This site asks a binder to cover greasy side chains, including leucine, isoleucine, methionine and phenylalanine, while accommodating the charged and polar groups around them. The target is a putative transcriptional regulator from Sedimentisphaera cyanobacteriorum, possibly a single domain of it. The structures here are computed, so read every effect on binding as a prediction.

Target sequence: MRVKVNRYKVKKIMADKQIHTFTDLAYMLGISKNQLSNILSNKFNPVKSNIQELADFLEVSPSELIEQADEEE

Starting binder: MSEEELREQVRAKAENAVIGKKRVEEIAGPKYSPETVERMKQAATKLAFSMASQLLEQNGGGSDEEFLAKMLAELEEEANN

Predicted starting complex, target first:
Amino acid sequence: MRVKVNRYKVKKIMADKQIHTFTDLAYMLGISKNQLSNILSNKFNPVKSNIQELADFLEVSPSELIEQADEEE
Amino acid sequence: MSEEELREQVRAKAENAVIGKKRVEEIAGPKYSPETVERMKQAATKLAFSMASQLLEQNGGGSDEEFLAKMLAELEEEANN
Repeated sequence: MRVKVNRYKVKKIMADKQIHTFTDLAYMLGISKNQLSNILSNKFNPVKSNIQELADFLEVSPSELIEQADEEE
Repeated sequence: MSEEELREQVRAKAENAVIGKKRVEEIAGPKYSPETVERMKQAATKLAFSMASQLLEQNGGGSDEEFLAKMLAELEEEANN
């Protein structure tokens, strides 16, 4: 089963923490907006634990941030 | 990329952990309990460490976790002064 990050779910959970933009989230994590975008896009590498650490920061389980990926490949 | 460039990028990512801890304390400290703030700081630190580790693995350096841990500890020591 493959998974990917659902940015909409991330934004909803961020709002619960009063973090209203990805810019604010990146600022609090100490990373650039581009670095955060890469984590959320899952484009560069297989994500080993980046989603886990983001989920820990937002105090949710990783399952709340991800969705099942399409199998068109 | 060269090994020197790789090391510089890894150091920069580890330095983000120190920056994130400071920013979490500044922003979340007035809003949340000390325990919550500490958990947020630890998670931000683990994220920065994970990103540095992935960069090393991409470039064939997947067994350099000890190097990353030492670098992170040094940067945190400097930030806590």

The binder is an 81-residue minibinder that meets the target mainly through two helices. Each mutant is built on the running best, initially this starting design, and replacements always refer to binder residues.

## Mutant 1

The replacements are Ala28 to Phe, Arg39 to Lys and Gln54 to Ser. Ala28 grazes target Met28, Arg39 forms a salt bridge with target Glu59, and Gln54 hydrogen-bonds to target Asn50. This variant's affinity is estimated to be lower than the starting design's. No reliable pose emerges, so crowding by Phe or a weakened salt bridge are only guesses.

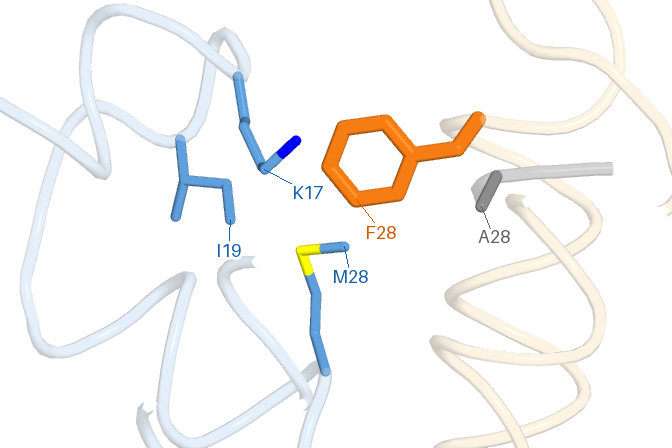
Ala28 to Phe near target Lys17, Ile19 and Met28, with the old side chain gray, the new one orange and the target blue. Here and below, any dashes link polar atoms that lie close in one sampled model; the text counts only contacts that most of the models share.

## Mutant 2

Gly20 to Ala changes a first-helix residue that brushes target Met28, Leu29 and Gly30. Carrying it, the binder is predicted to bind better, and this becomes the running best. Ala20 now rests against target Leu29, although Ala44 loses that contact. The methyl probably fills a small gap, and alanine also favors a helix more than glycine does.

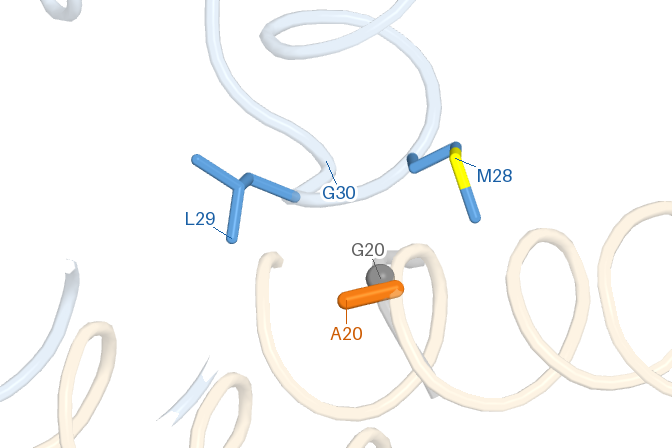
Gly20 to Ala beside target Met28, Leu29 and Gly30.

## Mutant 3

Let's talk about Leu47 to His. This second-helix leucine sits against target Leu29, Ile39, Asn50 and Glu53. The replacement is predicted to hurt binding badly, leaving no trustworthy pose. A flat, polar ring is probably a poor substitute for leucine against the target's aliphatic side chains.

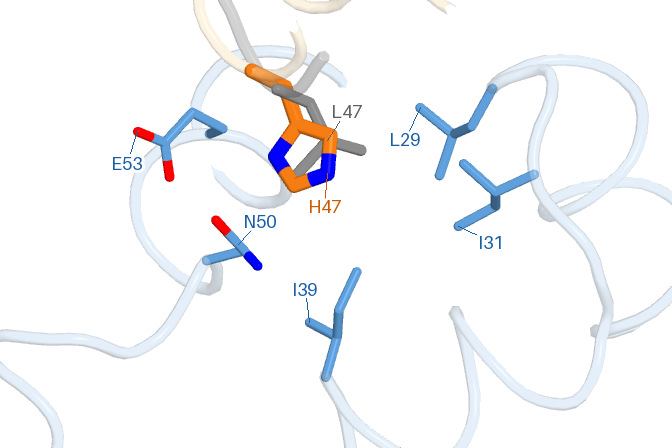
Leu47 to His, overlaid on the earlier pose, with target Leu29, Ile31, Ile39, Asn50 and Glu53.

## Mutant 4

Here we have Arg23 to Tyr, Ala44 to Gly and Leu47 to Phe. Arg23 lies along target Tyr27 and hydrogen-bonds to its backbone, Ala44 touches target Phe57, and Leu47 occupies the patch just described. Introduced into the running best, these produce a large predicted loss in binding. The pose is uncertain, and with three contacts altered, none can be blamed individually.

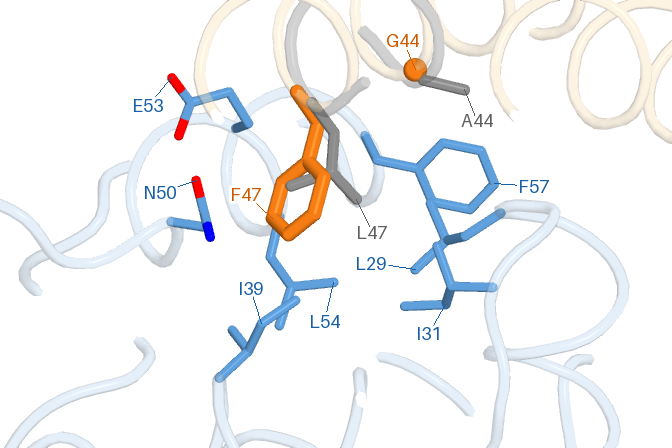
Leu47 to Phe and Ala44 to Gly, overlaid on the earlier pose, near target Leu29, Ile39 and Phe57.

## Mutant 5

This combines Glu26 to Leu, Ile27 to Thr, Ala44 to Glu and Leu47 to Pro. Glu26 skims target Tyr27, Ile27 contacts target Tyr27 and Met28, and the other two sit as before. Estimated affinity is lower than that of the running best. The binder adopts a different pose, with Leu26 against target Asp24 and no lasting contact from the other three. Lost nonpolar surface and a helix-disrupting proline are plausible causes.

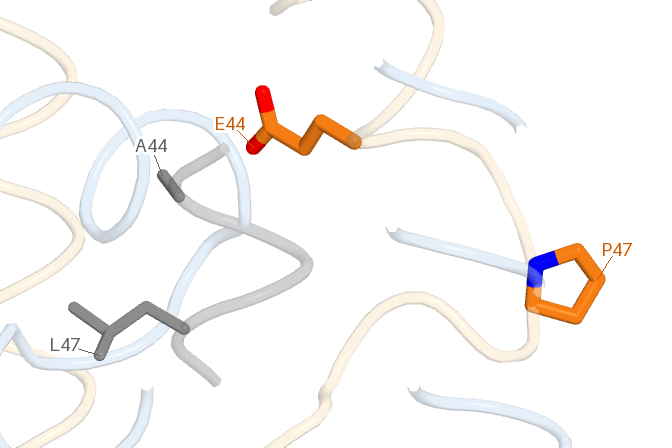
Leu47 to Pro and Ala44 to Glu, with the old binder overlaid on the new pose and no target residue close enough to draw.

## Mutant 6

Next come Ala14 to Leu, Ile27 to Val and Tyr32 to Gln. Ala14 has no persistent target contact, Ile27 leans on target Tyr27 and Met28, and the loop residue Tyr32 touches target Lys17 and hydrogen-bonds to its backbone. With these, the binder is expected to bind better, and all three carry forward.

Val27 keeps both neighbors, Gln32 only grazes target Lys17, and Leu14 stays off the interface. Binder Val24 gains target Met28, and binder Lys31 gains target Gln18. The helix may settle more snugly, but no replacement earns individual credit.

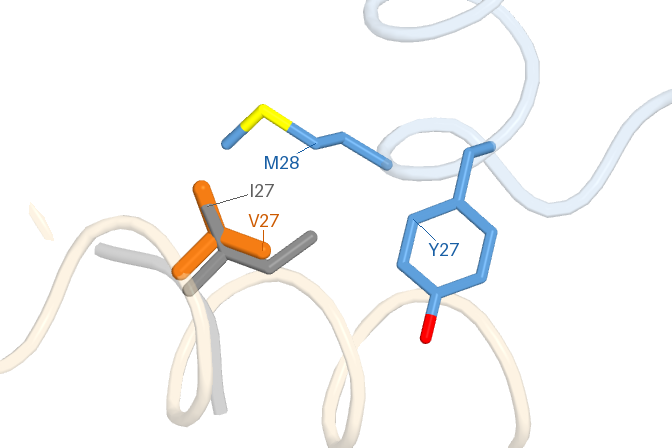
Ile27 to Val against target Tyr27 and Met28.

## Mutant 7

Consider Arg23 to Tyr, Val24 to Ala, Lys46 to Met and Leu47 to Val. Arg23 holds target Tyr27, Val24 contacts target Met28 and Phe57, Lys46 skims target Glu53 and Asp56, and Leu47's patch now includes target Ile31. The set is predicted to hurt binding severely, and gives no dependable pose. Shortening two hydrophobic side chains may leave gaps, on top of losing the arginine.

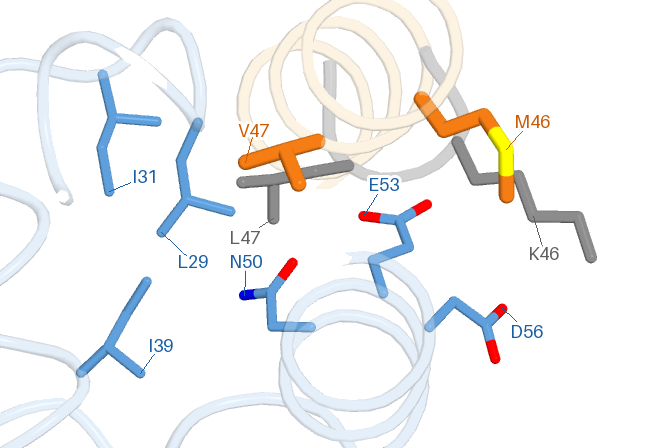
Leu47 to Val and Lys46 to Met near target Leu29, Ile39, Glu53 and Asp56.

## Mutant 8

The replacements are Gln32 to Asp, Thr36 to Ile and Ala44 to Ser. The originals respectively brush target Lys17, touch target Glu59 and meet target Phe57. Together the changes produce a large computed loss in binding, with no convincing pose. A hydroxyl may be unwelcome beside the phenylalanine ring, though it is not tested alone.

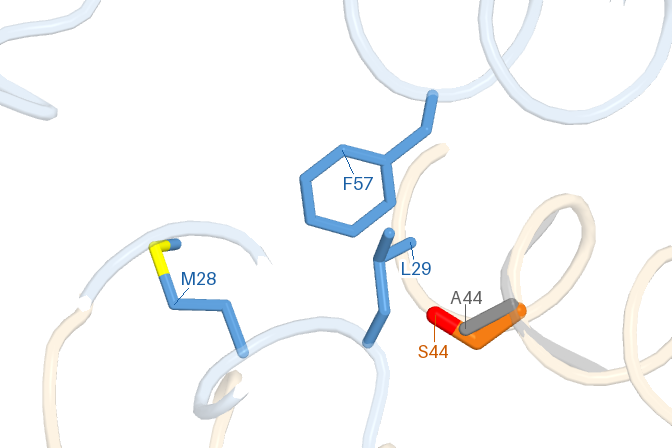
Ala44 to Ser near target Met28, Leu29 and Phe57.

## Mutant 9

Lys46 to Ser removes a positive charge that lightly touches target Glu53 and Asp56. Affinity is estimated to be close to that of the running best, which stays in place. Ser46 still grazes target Glu53. Being near two acids apparently earns the lysine little without a steady salt bridge.

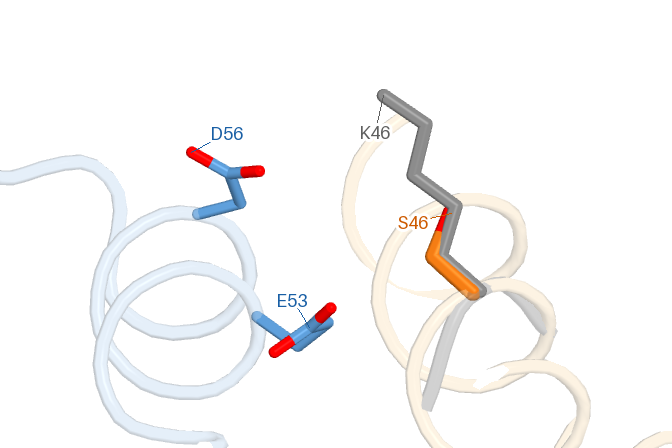
Lys46 to Ser beside target Glu53 and Asp56.

## Mutant 10

Gln54 to Ser shortens a side chain that hydrogen-bonds to target Asn50. Carrying it, the binder is predicted to bind like the running best, and the change is not kept. Ser54 has no lasting target contact. Water may replace the lost hydrogen bond at little cost.

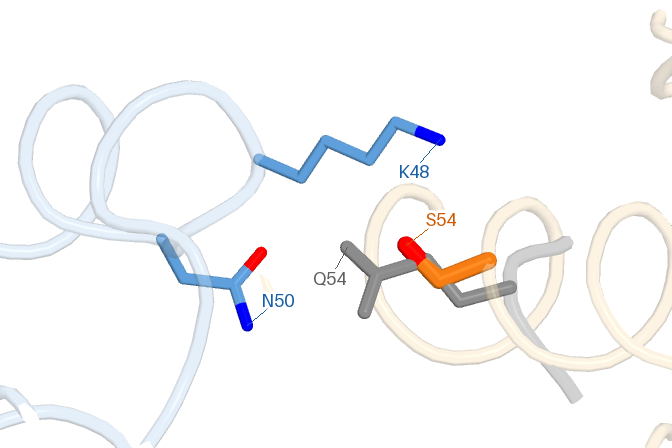
Gln54 to Ser near target Lys48 and Asn50.

## Mutant 11

Take Asn16 to His, Arg23 to Val, Glu26 to Arg and Met51 to Ala. Asn16 touches target Gly30, Arg23 and Glu26 both hydrogen-bond to target Tyr27, and Met51 lies against target Gln35. The combination hurts predicted binding badly, and the binder cannot be placed reliably. Disturbing both hydrogen bonds to the tyrosine is one possible reason.

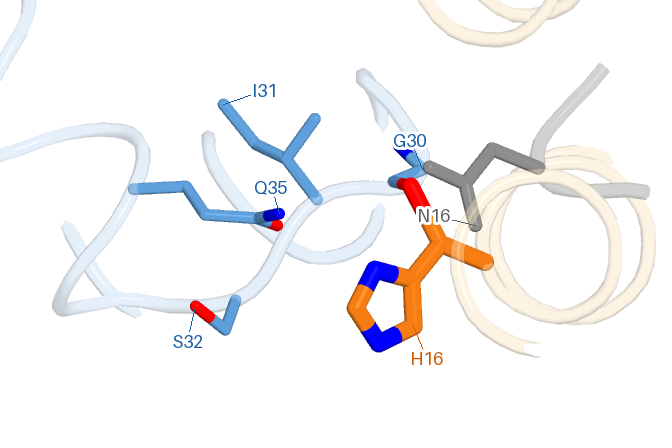
Asn16 to His near target Gly30, Ile31, Ser32 and Gln35.

## Mutant 12

This one has Arg23 to Lys, Met40 to Lys and Ala44 to Gly. Arg23 engages target Tyr27, while Met40 and Ala44 both cover target Phe57. In the running best, these produce a large predicted loss, without a credible pose. Keeping the charge at 23 does not rescue the set, which probably also strips nonpolar cover from the phenylalanine.

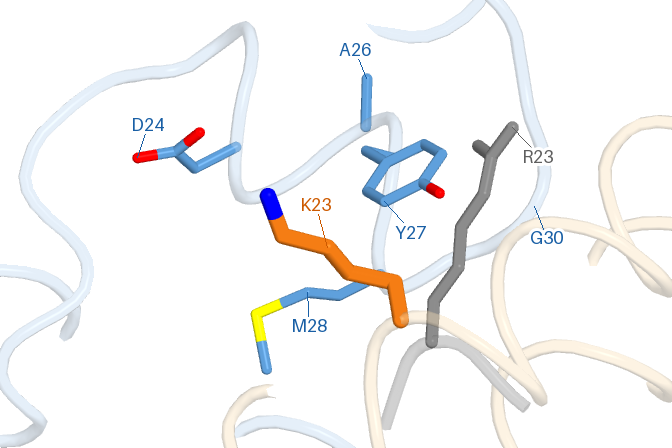
Arg23 to Lys near target Asp24, Tyr27 and Met28.

## Mutant 13

Here the replacements are Arg23 to Glu, Ala28 to Leu, Ala44 to Lys and Leu47 to Arg. The originals meet target Tyr27, Met28 (lightly), Phe57 and the Leu29 patch, respectively. Estimated affinity is far below that of the running best, and the pose is unresolved. Burying long, charged side chains at 44 and 47 would likely be costly.

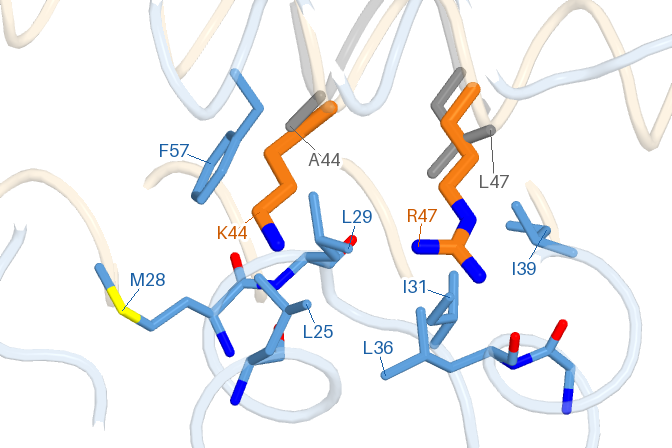
Leu47 to Arg and Ala44 to Lys, overlaid on the earlier pose, near target Leu29, Ile39 and Phe57.

## Mutant 14

Now try Thr36 to Val, Ala44 to Val and Leu47 to Ile, at positions touching target Glu59, Phe57 and the Leu29 patch. With these, the binder is expected to bind worse. Val36 only skims target Glu59, and Val44 adds target Leu29. Ile47 retains only target Glu53, and binder Met51 loses target Gln35. Shape seems to matter: branching next to the backbone at 44 and 47 may keep the helix from seating fully.

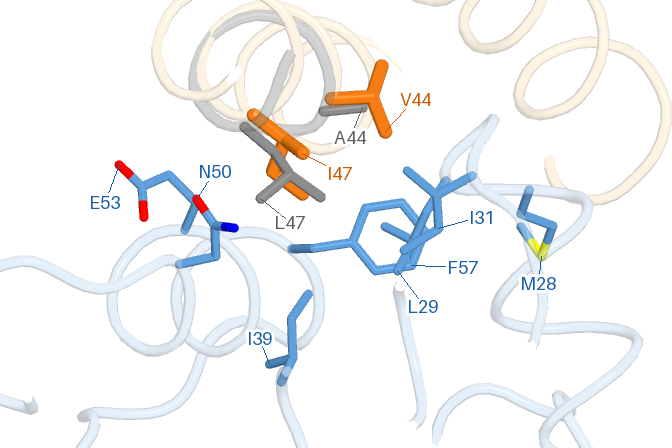
Leu47 to Ile and Ala44 to Val near target Leu29, Ile39, Glu53 and Phe57.

## Mutant 15

Let's look at Glu15 to Gln, Lys46 to Ser, Gln54 to Ser and Asn81 to Gln. Glu15 and Asn81 make no steady target contact, Lys46 grazes target Glu53 and Asp56, and Gln54 hydrogen-bonds to target Asn50. The set is predicted to help binding, and all four enter the running best. Ser46 brushes target Glu53, Ser54 brushes target Lys48, and both glutamines stay clear. Each serine was neutral alone, and these contacts do not explain the gain.

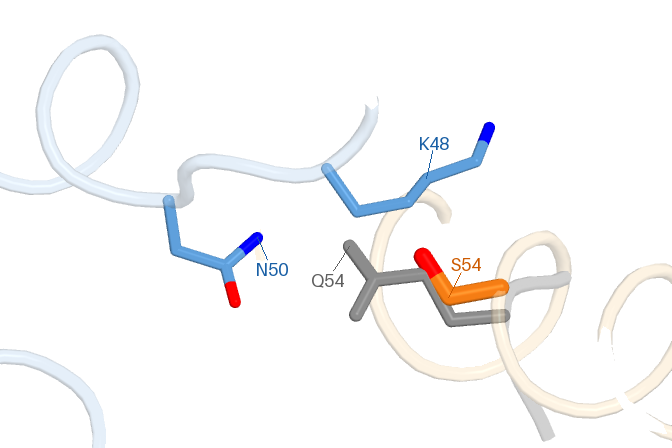
Gln54 to Ser beside target Lys48 and Asn50.

## Mutant 16

Ala20 to Asn changes the methyl resting on target Leu29. Introduced into the running best, it produces a large predicted loss in binding. Yet Asn20 keeps that contact and hydrogen-bonds to the backbone of target Leu29 and Gly30. Binder Asn16 and Lys31 also gain backbone hydrogen bonds, and Met51 reaches target Ile31, but Leu47 loses target Ile39. The new bonds may not repay the cost of desolvating an amide and shifting the hydrophobic packing.

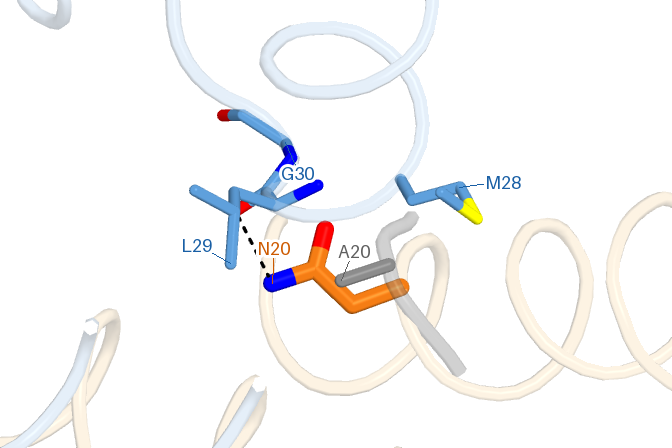
Ala20 to Asn beside target Met28, Leu29 and Gly30.

## Mutant 17

This combines Ala20 to Leu, Val24 to Arg, Val27 to Ala and Leu47 to Val. Ala20 and Leu47 share target Leu29, Val24 contacts target Met28 and Phe57, and Val27 contacts target Tyr27 and Met28. Affinity is estimated to be far lower than that of the running best. No reliable pose remains, perhaps because two positions are overfilled and two underfilled.

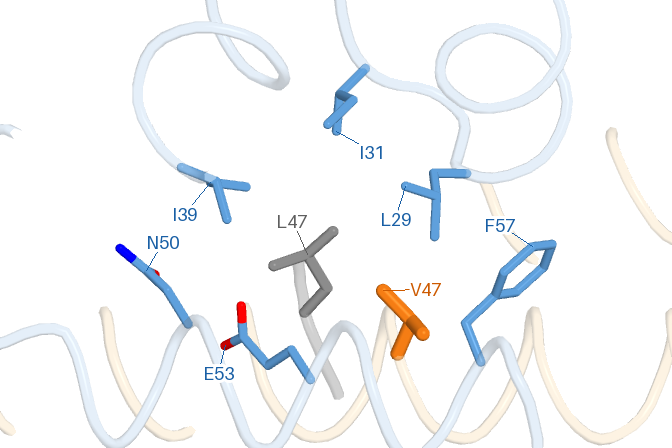
Leu47 to Val near target Leu29, Ile39, Asn50 and Glu53.

## What this target wants

The overall best is mutant 15, which also carries the replacements from mutants 2 and 6. It is predicted to bind far better than the start, with a confidently modelled interface.

Final binder: MSEEELREQVRAKLQNAVIAKKRVEEVAGPKQSPETVERMKQAATSLAFSMASSLLEQNGGGSDEEFLAKMLAELEEEANQ

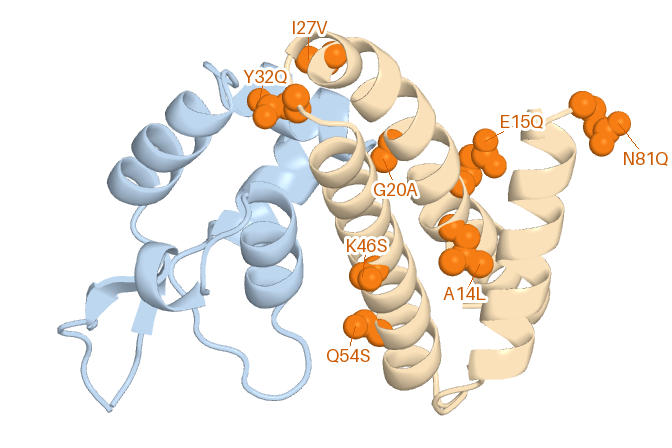
The final complex, with the target pale blue, the binder pale orange and side chains that differ from the start as orange spheres.

The predictions favor closely fitted nonpolar side chains over target Met28, Leu29, Ile39 and Phe57. Binder position 20 does best with alanine, which beats both glycine and asparagine in single replacements. Position 47 favors leucine: every mutant replacing it fares worse, though only histidine is tested alone. Val24, Val27, Met40, Ala43 and Ala44 complete this surface.

Around it, binder Arg23 and Glu26 hydrogen-bond to target Tyr27, Ser50 hydrogen-bonds to target Asn50, and Arg39 and Glu57 pair with target Glu59 and Lys48. Arg23 and Ala44 look worth keeping, although they are only ever replaced in combinations. Positions 46 and 54 tolerate serine.

The predictions argue against putting charge or polarity into the hydrophobic center, changing the size or branching of its side chains casually, and chasing extra hydrogen bonds at the expense of fit.